# Nanobody variants against a bacterial nucleotidase

This site on a bacterial nucleotidase mixes hydrophobic side chains, charged groups and exposed loop backbone. A nanobody must cover the nonpolar surface while compensating any polar groups it removes from water. All structures and binding changes here are computational predictions, not measurements.

Target sequence: MRLGIDIGKVIINGPAHPEGGDTAFFTGDTARMLRTPAMPGSFEAIARLVALFDGRVWLVSKCGERVRRRTVEWLGHHDFAGRTGIPPDRVRFCRRRPDKAIHCAELGLTHFVDDTLEVHEALRGLVPHLYLFGPQAAVPAWTRHTPVWTDVEEAVTATFAGTPAGRDR

Starting nanobody: EVQLVESGGGLVQPGGSLTLSCAASGFTFSTYAMAWYRQAPGKKRELVAAITNAGRPAYMDSVKGRFTISRDNAKNSVYLQMNSLRAEDTAVYYCARLGNPNDPDRSWGQGTLVTVSS

Modelled complex:
């Protein structure tokens, strides 16, 4: 099994920035951007999921070049790789929604966590397990709402409980 | 046993067309998404196109408008119509079965060679 995780509003909690929310991440100076908080419990939950997936975890993010550079710098500053076990070469960036679906299919992702319903619509039928993260106005029946990281861990772990005993694949 | 058998590869001139076919057996075809990948010499295997079990396609940008993926569940087959072929389309093309909730891992065919050369 192979897990993909979005970055914005799933790991990087731009809206919770005490010095101006998303504005501080997108347009603030470097020091202010780096003070953007992590989504509560994200690093710890992801580290446990890395163990569950035997290291087969990727980050997949849709953003422009400037936000990509800031995201890479933020992840480095907070030692995301050391704290979670996801190395930098497993972070994938793209510019457009169809490109995110392409990355997920290329990586053979079986599970994906993203806060954006539009992304879930693009991944529907291509990724077996989809988890709609964070607060949502409406949740379609074909995806699973996981408001916080403890919900993600519970929902993802339940898909492993369905694995037949004695399978060595 | 899952079996995926590609056919239809060959030598074609730039601007030409080919149709790739993949015959599937050993699984319930209609419950899986299917895909075409390709691997050029010295490059990693990349996705070309995917199609959901419901028939919804997705394409990499470089083939969009030139390639069409389709499936026929009655024949357990997936197809790639390749038009306006370019030299950079030269690769081994692999049929793949994508995962579903009960069996999430991919399966691969043996591949078929497409050479686009003037």
């Amino acid at each position: 099994m192979r897990l993909g995780i979005d970055i914005g509003k799933v790991i990087i909690n731009g809206p919770a920035h005490p010095e101006g929310g998303d504005t501080a991440f997108f347009t603030g100076d470097t020091a202010r951007m780096l003070r953007t908080p992590a989504m509560p419990g994200s690093f710890e939950a992801i580290a446990r999921l890395v163990a569950l997936f035997d290291g087969r975890v990727w980050l997949v993010s849709k953003c422009g070049e400037r936000v990509r550079r800031r995201t890479v710098e933020w992840l480095g500053h907070h030692d995301f790789a050391g704290r979670t076990g996801i190395p930098p070469d497993r972070v994938r960036f793209c510019r457009r929604r169809p490109d995110k679906a392409i990355h997920c299919a290329e990586l053979g992702l079986t599970h994906f966590v993203d806060d954006t319903l539009e992304v879930h619509e693009a991944l529907r039928g291509l990724v077996p397990h989809l988890y709609l993260f964070g607060p949502q106005a409406a949740v379609p029946a074909w995806t699973r709402h996981t408001p916080v990281w403890t919900d993600v861990e519970e929902a993802v772990t339940a898909t492993f409980a369905g694995t037949p005993a004695g399978r060595d694949r | 046993e899952v079996q995926l058998v590609e056919s239809g590869g060959g030598l074609v001139q730039p601007g030409g067309s080919l149709t790739l076919s993949c015959a599937a057996s050993g699984f319930t075809f209609s419950t899986y998404a299917m895909a075409w990948y390709r691997q050029a010499p010295g490059k990693k295997r990349e996705l070309v196109a995917a199609i959901t079990n419901a028939g919804r396609p997705a394409y990499m940008d470089s083939v969009k408008g030139r390639f069409t993926i389709s499936r026929d569940n009655a024949k357990n087959s997936v197809y790639l119509q390749m038009n306006s072929l370019r030299a950079e389309d030269t690769a081994v093309y692999y049929c793949a079965r994508l995962g579903n909730p009960n069996d999430p891992d991919r399966s691969w065919g043996q591949g078929t060679l497409v050479t686009v050369s003037s």

Initially, the binder's framework L47 rests on target helix residues I102, A105 and E106. CDR2 meets target G125 and L126, while CDR3 reaches target M1, T110 and P128. This design is the current lead at the outset.

## CDR2 and CDR3 along the target's G125–P128 loop

Trial 1 combines P101R and D105T in CDR3, where P101 packs against target P128 and D105 grazes target M1 and T110. The variant ranks better and becomes the current lead. R101 hydrogen-bonds to the target's P128 backbone and lies against P128 and H129, while T105 makes no stable contact. The new bond plausibly helps, but neither mutation is tested alone.

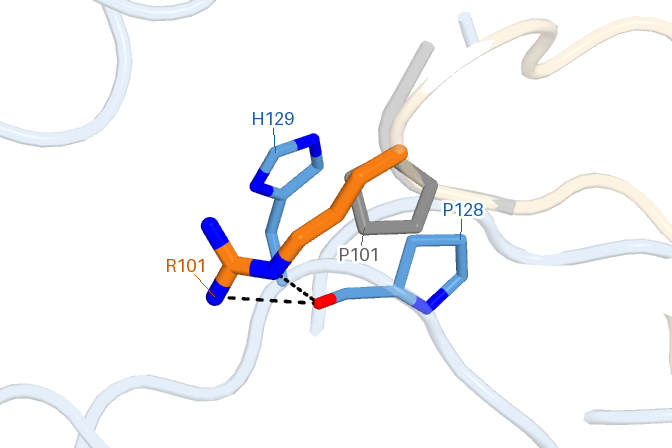
P101R beside target P128 and H129, with the old side chain gray, the new one orange and target residues blue. Only one of the repeated predictions is pictured each time, with dashes for its possible hydrogen bonds; the description keeps to bonds found in a majority of the models.

Trial 2 makes T52S in CDR2, where threonine contacts target G125 and L126. Predicted affinity is essentially unchanged, and the current lead stays. Serine keeps only the G125 contact, but new contacts from binder A33 and N53 may compensate.

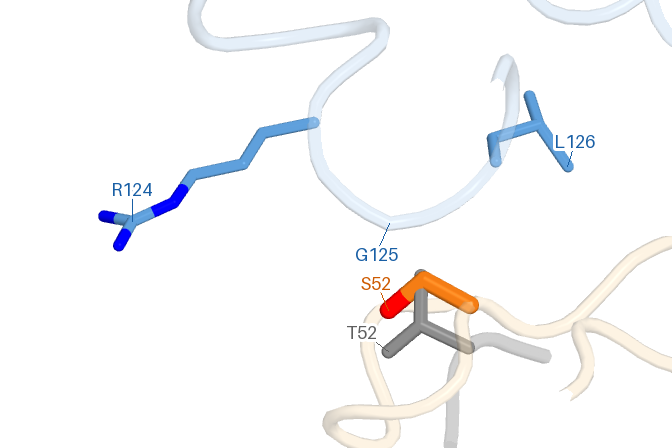
T52S beside target R124, G125 and L126.

Trial 3 tests A50V at a CDR2 alanine that skims target L126. It ranks far worse. Valine packs against target A105 and L126, but the framework loses a hydrogen bond to target E106 and a salt bridge to target R96. The added bulk may disturb how the binder sits.

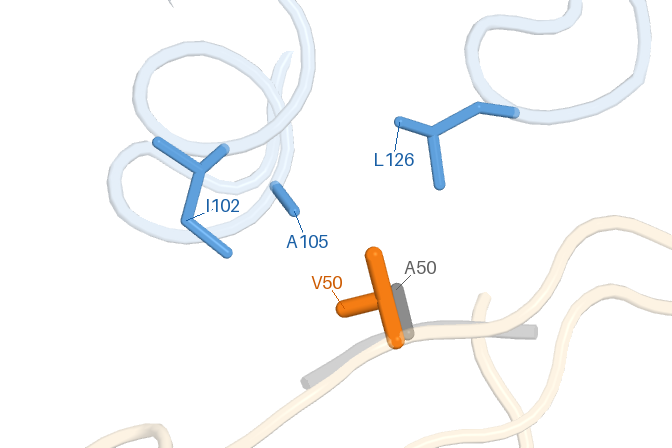
A50V among target I102, A105 and L126.

In trial 4, R56Y replaces a CDR2 arginine that hydrogen-bonds to the backbone of target A122 and R124. Predicted affinity is far lower, and no reliable pose emerges. Tyrosine probably cannot reproduce arginine's flexible reach to backbone carbonyls.

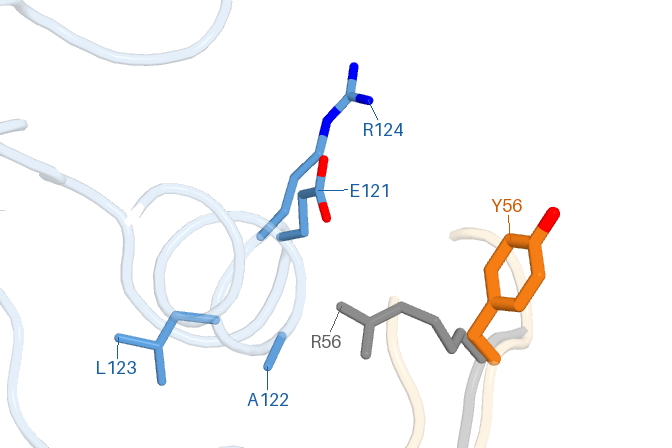
R56Y overlaid on the earlier pose, near target A122 and R124.

## CDR3 and neighboring loops

Trial 5 combines A58L, R101D, P104T and R106W. In the current lead, A58 grazes target I102, R101 engages target P128 and H129, P104 contacts target M1 and T110, and R106 bonds to the backbone of target A105 and E106. The variant ranks far worse and cannot be placed confidently. Removing both arginines' hydrogen bonds may contribute.

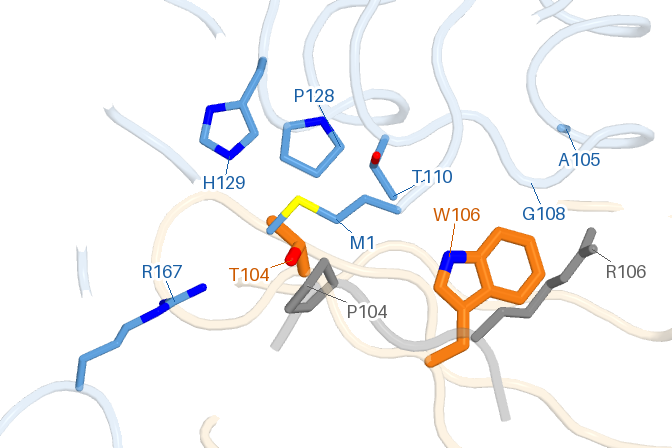
R106W and P104T near target M1, A105, G108 and T110.

Trial 6 makes N100Y at a CDR3 residue in slight contact with target P128. Predicted affinity is much lower. With the pose uncertain, crowding by the ring is only a possible explanation.

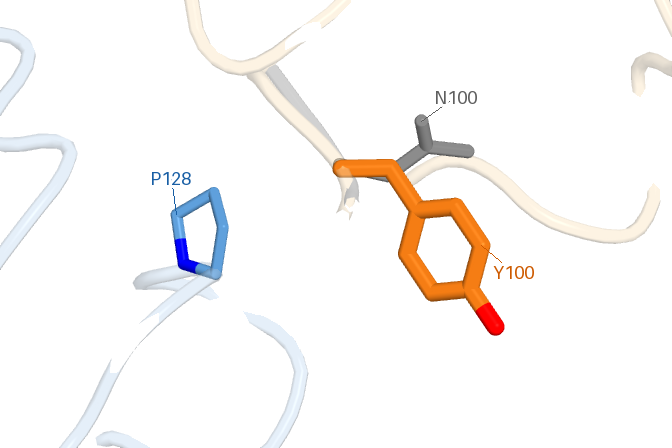
N100Y beside target P128.

Trial 7 introduces A58L, Y59K, L98D and G99P. The original residues touch the target lightly: A58 and Y59 at I102, L98 at A105 and L126, and G99 at P128. This set ranks far worse. It yields no dependable pose, and the cause cannot be assigned to one mutation.

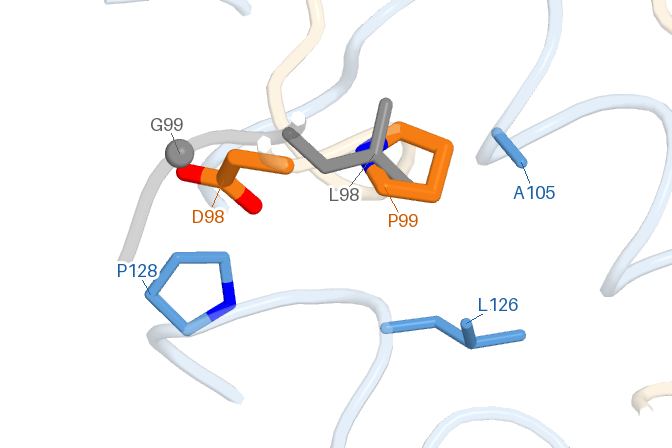
G99P and L98D overlaid on the earlier pose, near target A105, L126 and P128.

Trial 8 tests R106F, replacing an arginine that bonds to the backbone of target A105 and E106 but lies near positively charged target R2. Predicted affinity falls sharply, and the pose is unresolved. Phenylalanine's lack of a polar group may outweigh any relief from repulsion.

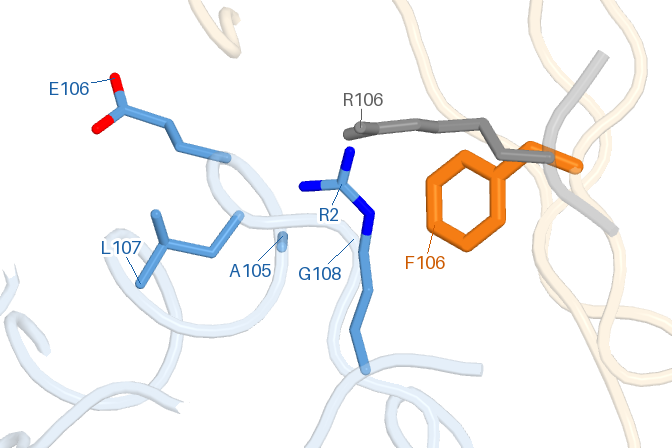
R106F near target R2, A105 and E106.

Trial 9 combines T31D, A58I, R101P and T105D. Binder T31 and T105 lack stable contacts, A58 grazes target I102, and R101 bonds to target P128. The result ranks far worse. In a shifted pose, I58 meets target L126, P101 meets target M1, and D105 forms a salt bridge with the target's R56, while D31 stays free. These contacts apparently fail to offset the losses, including R101's hydrogen bond.

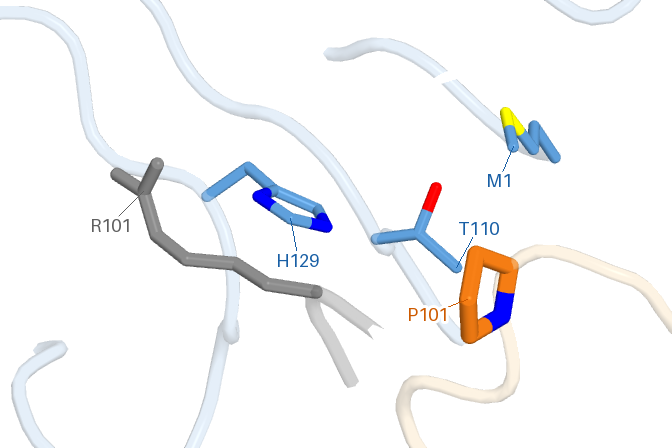
R101P near target M1, T110 and H129, with the old binder overlaid on the new pose.

## Around target G125 and L126

Trial 10 makes N53T at a CDR2 position without a persistent contact. Predicted affinity is higher, making this the current lead. T53 packs against target G125 and forms a backbone-to-backbone hydrogen bond with it, while binder A33 gains contact with target L126. Branched threonine may favor a loop shape suited to that bond.

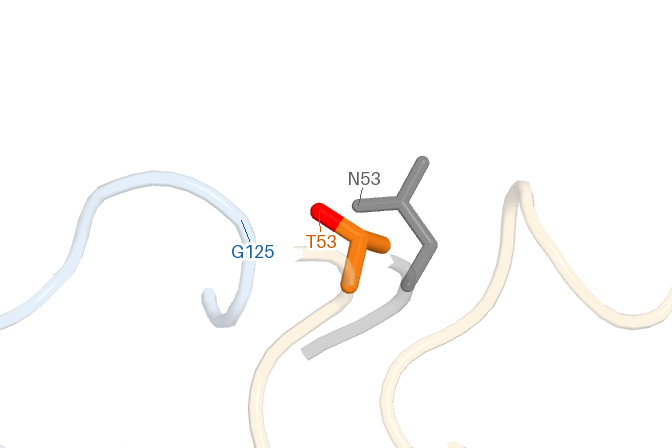
N53T beside target G125.

Trial 11 combines R56Y, G99V, N100W and R101Q. Binder R56 now bonds to the backbone of target E121 and R124, G99 and N100 brush the target's P128 loop, and R101 bonds to it. The variant ranks far worse, without a credible pose. R56Y, unfavorable alone, could account for this, though the others may contribute.

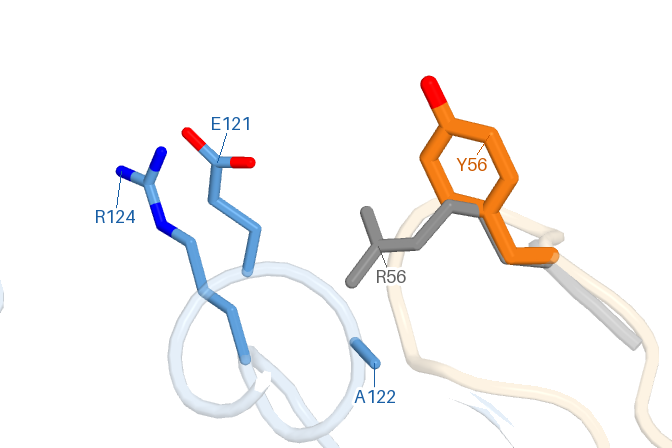
R56Y overlaid on the earlier pose, near target E121, A122 and R124.

Trial 12 tests A33R in CDR1, where alanine rests against target L126. Predicted affinity is far lower. No reliable pose results, probably because a long, charged side chain fits poorly against this leucine.

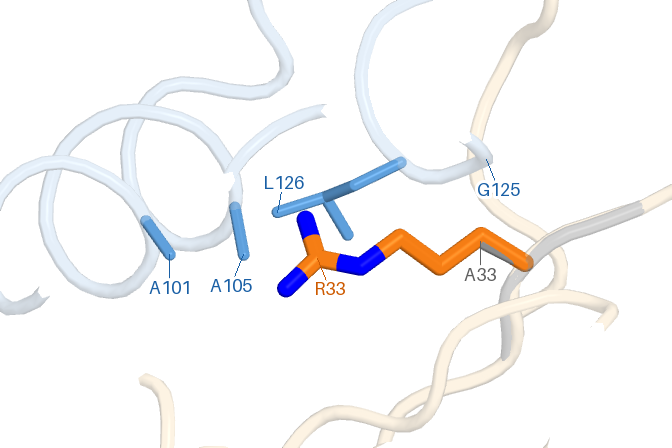
A33R overlaid on the earlier pose, near target A105, G125 and L126.

Trial 13 alters the same contact with A33S. It ranks worse. Serine hydrogen-bonds to the backbone of target G125, but the L126 packing disappears, as do binder T53's contacts with G125. The hydroxyl may compete with T53 for this backbone.

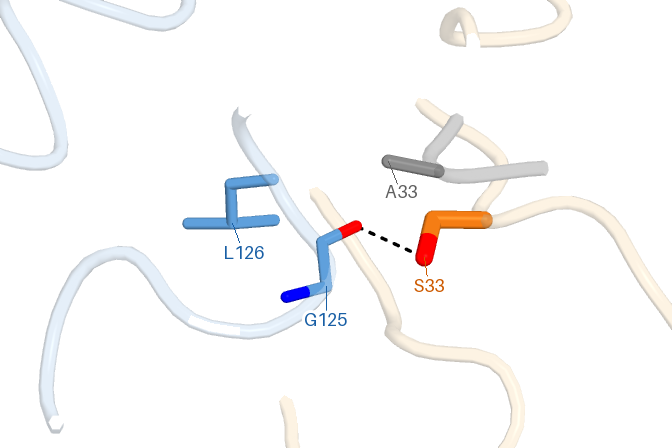
A33S beside target G125 and L126.

## The target's T110 and R124 regions

Trial 14 combines T52S, A54I, G99P and R106Y. Beforehand, T52 contacts target G125, A54 has no stable partner, G99 grazes target L126 and P128, and R106 bonds to the target's E106 backbone near R2. The variant ranks better and becomes the current lead. S52 contacts target G125 and L126, I54 packs against target R124, and P99 meets target T110. Y106 only brushes target A105 and G108, and binder Y37 and R56 lose hydrogen bonds. Added packing may outweigh these losses, but no single mutation can take the credit.

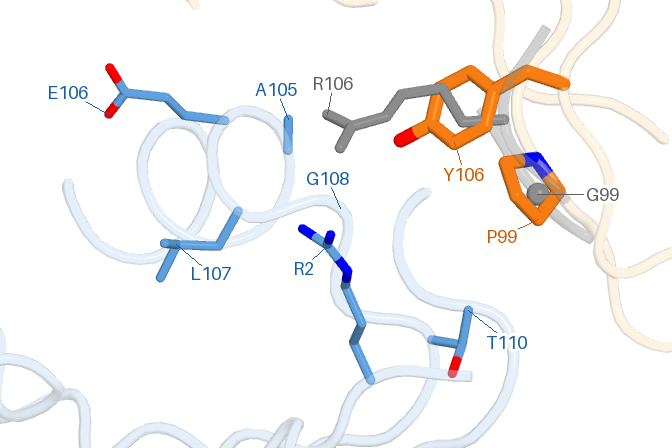
R106Y and G99P near target R2, A105, G108 and T110.

Trial 15 applies P99N to the proline lying against target T110. Predicted affinity is lower, although asparagine bonds to the backbone of target G108 and L109 and contacts P128. Those bonds may not repay the cost of desolvating an amide and loosening CDR3.

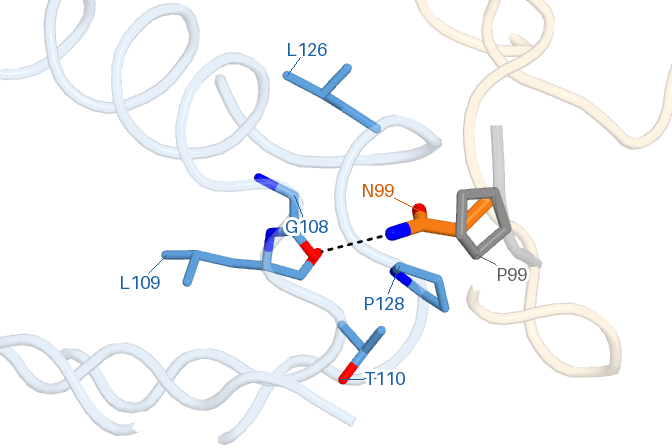
P99N near target G108, L109, T110 and P128.

Trial 16 pairs S52T with T53N, where serine contacts target G125 and L126 and threonine bonds to G125. The pair ranks far worse. T52 keeps both contacts, but N53 disengages, and binder A33 and I54 lose their packing. Trials 2 and 10 point to position 53 as the likelier cause.

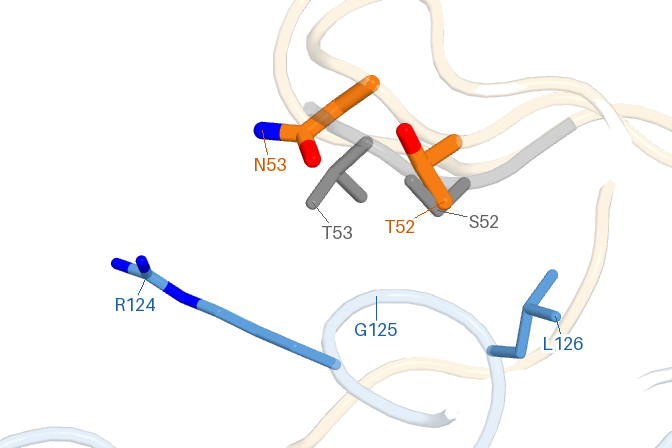
S52T and T53N beside target R124, G125 and L126.

Trial 17 combines S52E and R101F, replacing the serine against target G125 and L126 and the arginine bonded to target P128. Predicted affinity is much lower, with no trustworthy pose. Burying glutamate or losing arginine's hydrogen bond could be responsible.

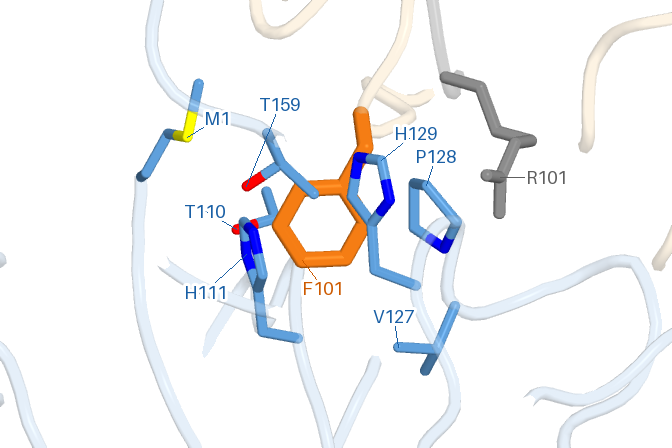
R101F overlaid on the earlier pose, near target T110, P128 and H129.

## The complete interface

The trial 14 design is the overall best and ranks far better than the start, with a confidently predicted interface. It carries T52S, N53T, A54I, G99P, P101R, D105T and R106Y.

Final nanobody: EVQLVESGGGLVQPGGSLTLSCAASGFTFSTYAMAWYRQAPGKKRELVAAISTIGRPAYMDSVKGRFTISRDNAKNSVYLQMNSLRAEDTAVYYCARLPNRNDPTYSWGQGTLVTVSS

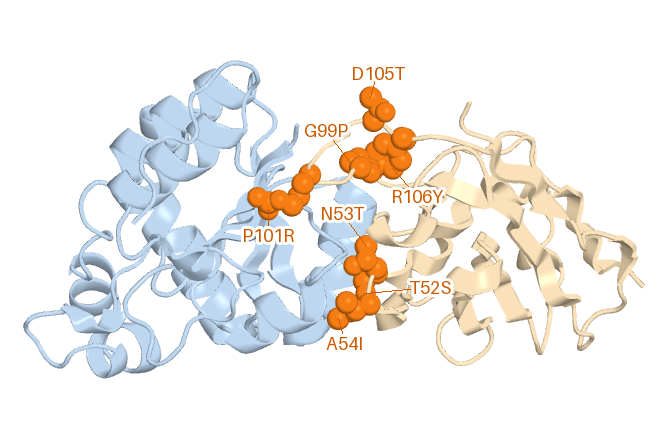
The final complex, with the target pale blue, the binder pale orange and side chains that differ from the start as orange spheres.

The predictions favor a binder that hydrogen-bonds to the target's loop backbone and packs closely around it. Single mutations support threonine at binder position 53 against target G125, small nonpolar alanine at 33 against target L126, arginine at 56 near target A122, and proline at 99 against target T110. Binder R101, bonded to target P128, and I54, against target R124, have support only in combination. Binder position 52 accepts serine or threonine, while L47, A58 and M60 cover the target helix around I102.

The predictions disfavor added bulk at binder positions 33, 50 and 100, and tyrosine at 56. Aromatics at binder position 106 need caution, since phenylalanine alone ranks far worse and tyrosine is tested only alongside other mutations. Extra hydrogen bonds are not favored when they displace existing packing, as with A33S and P99N.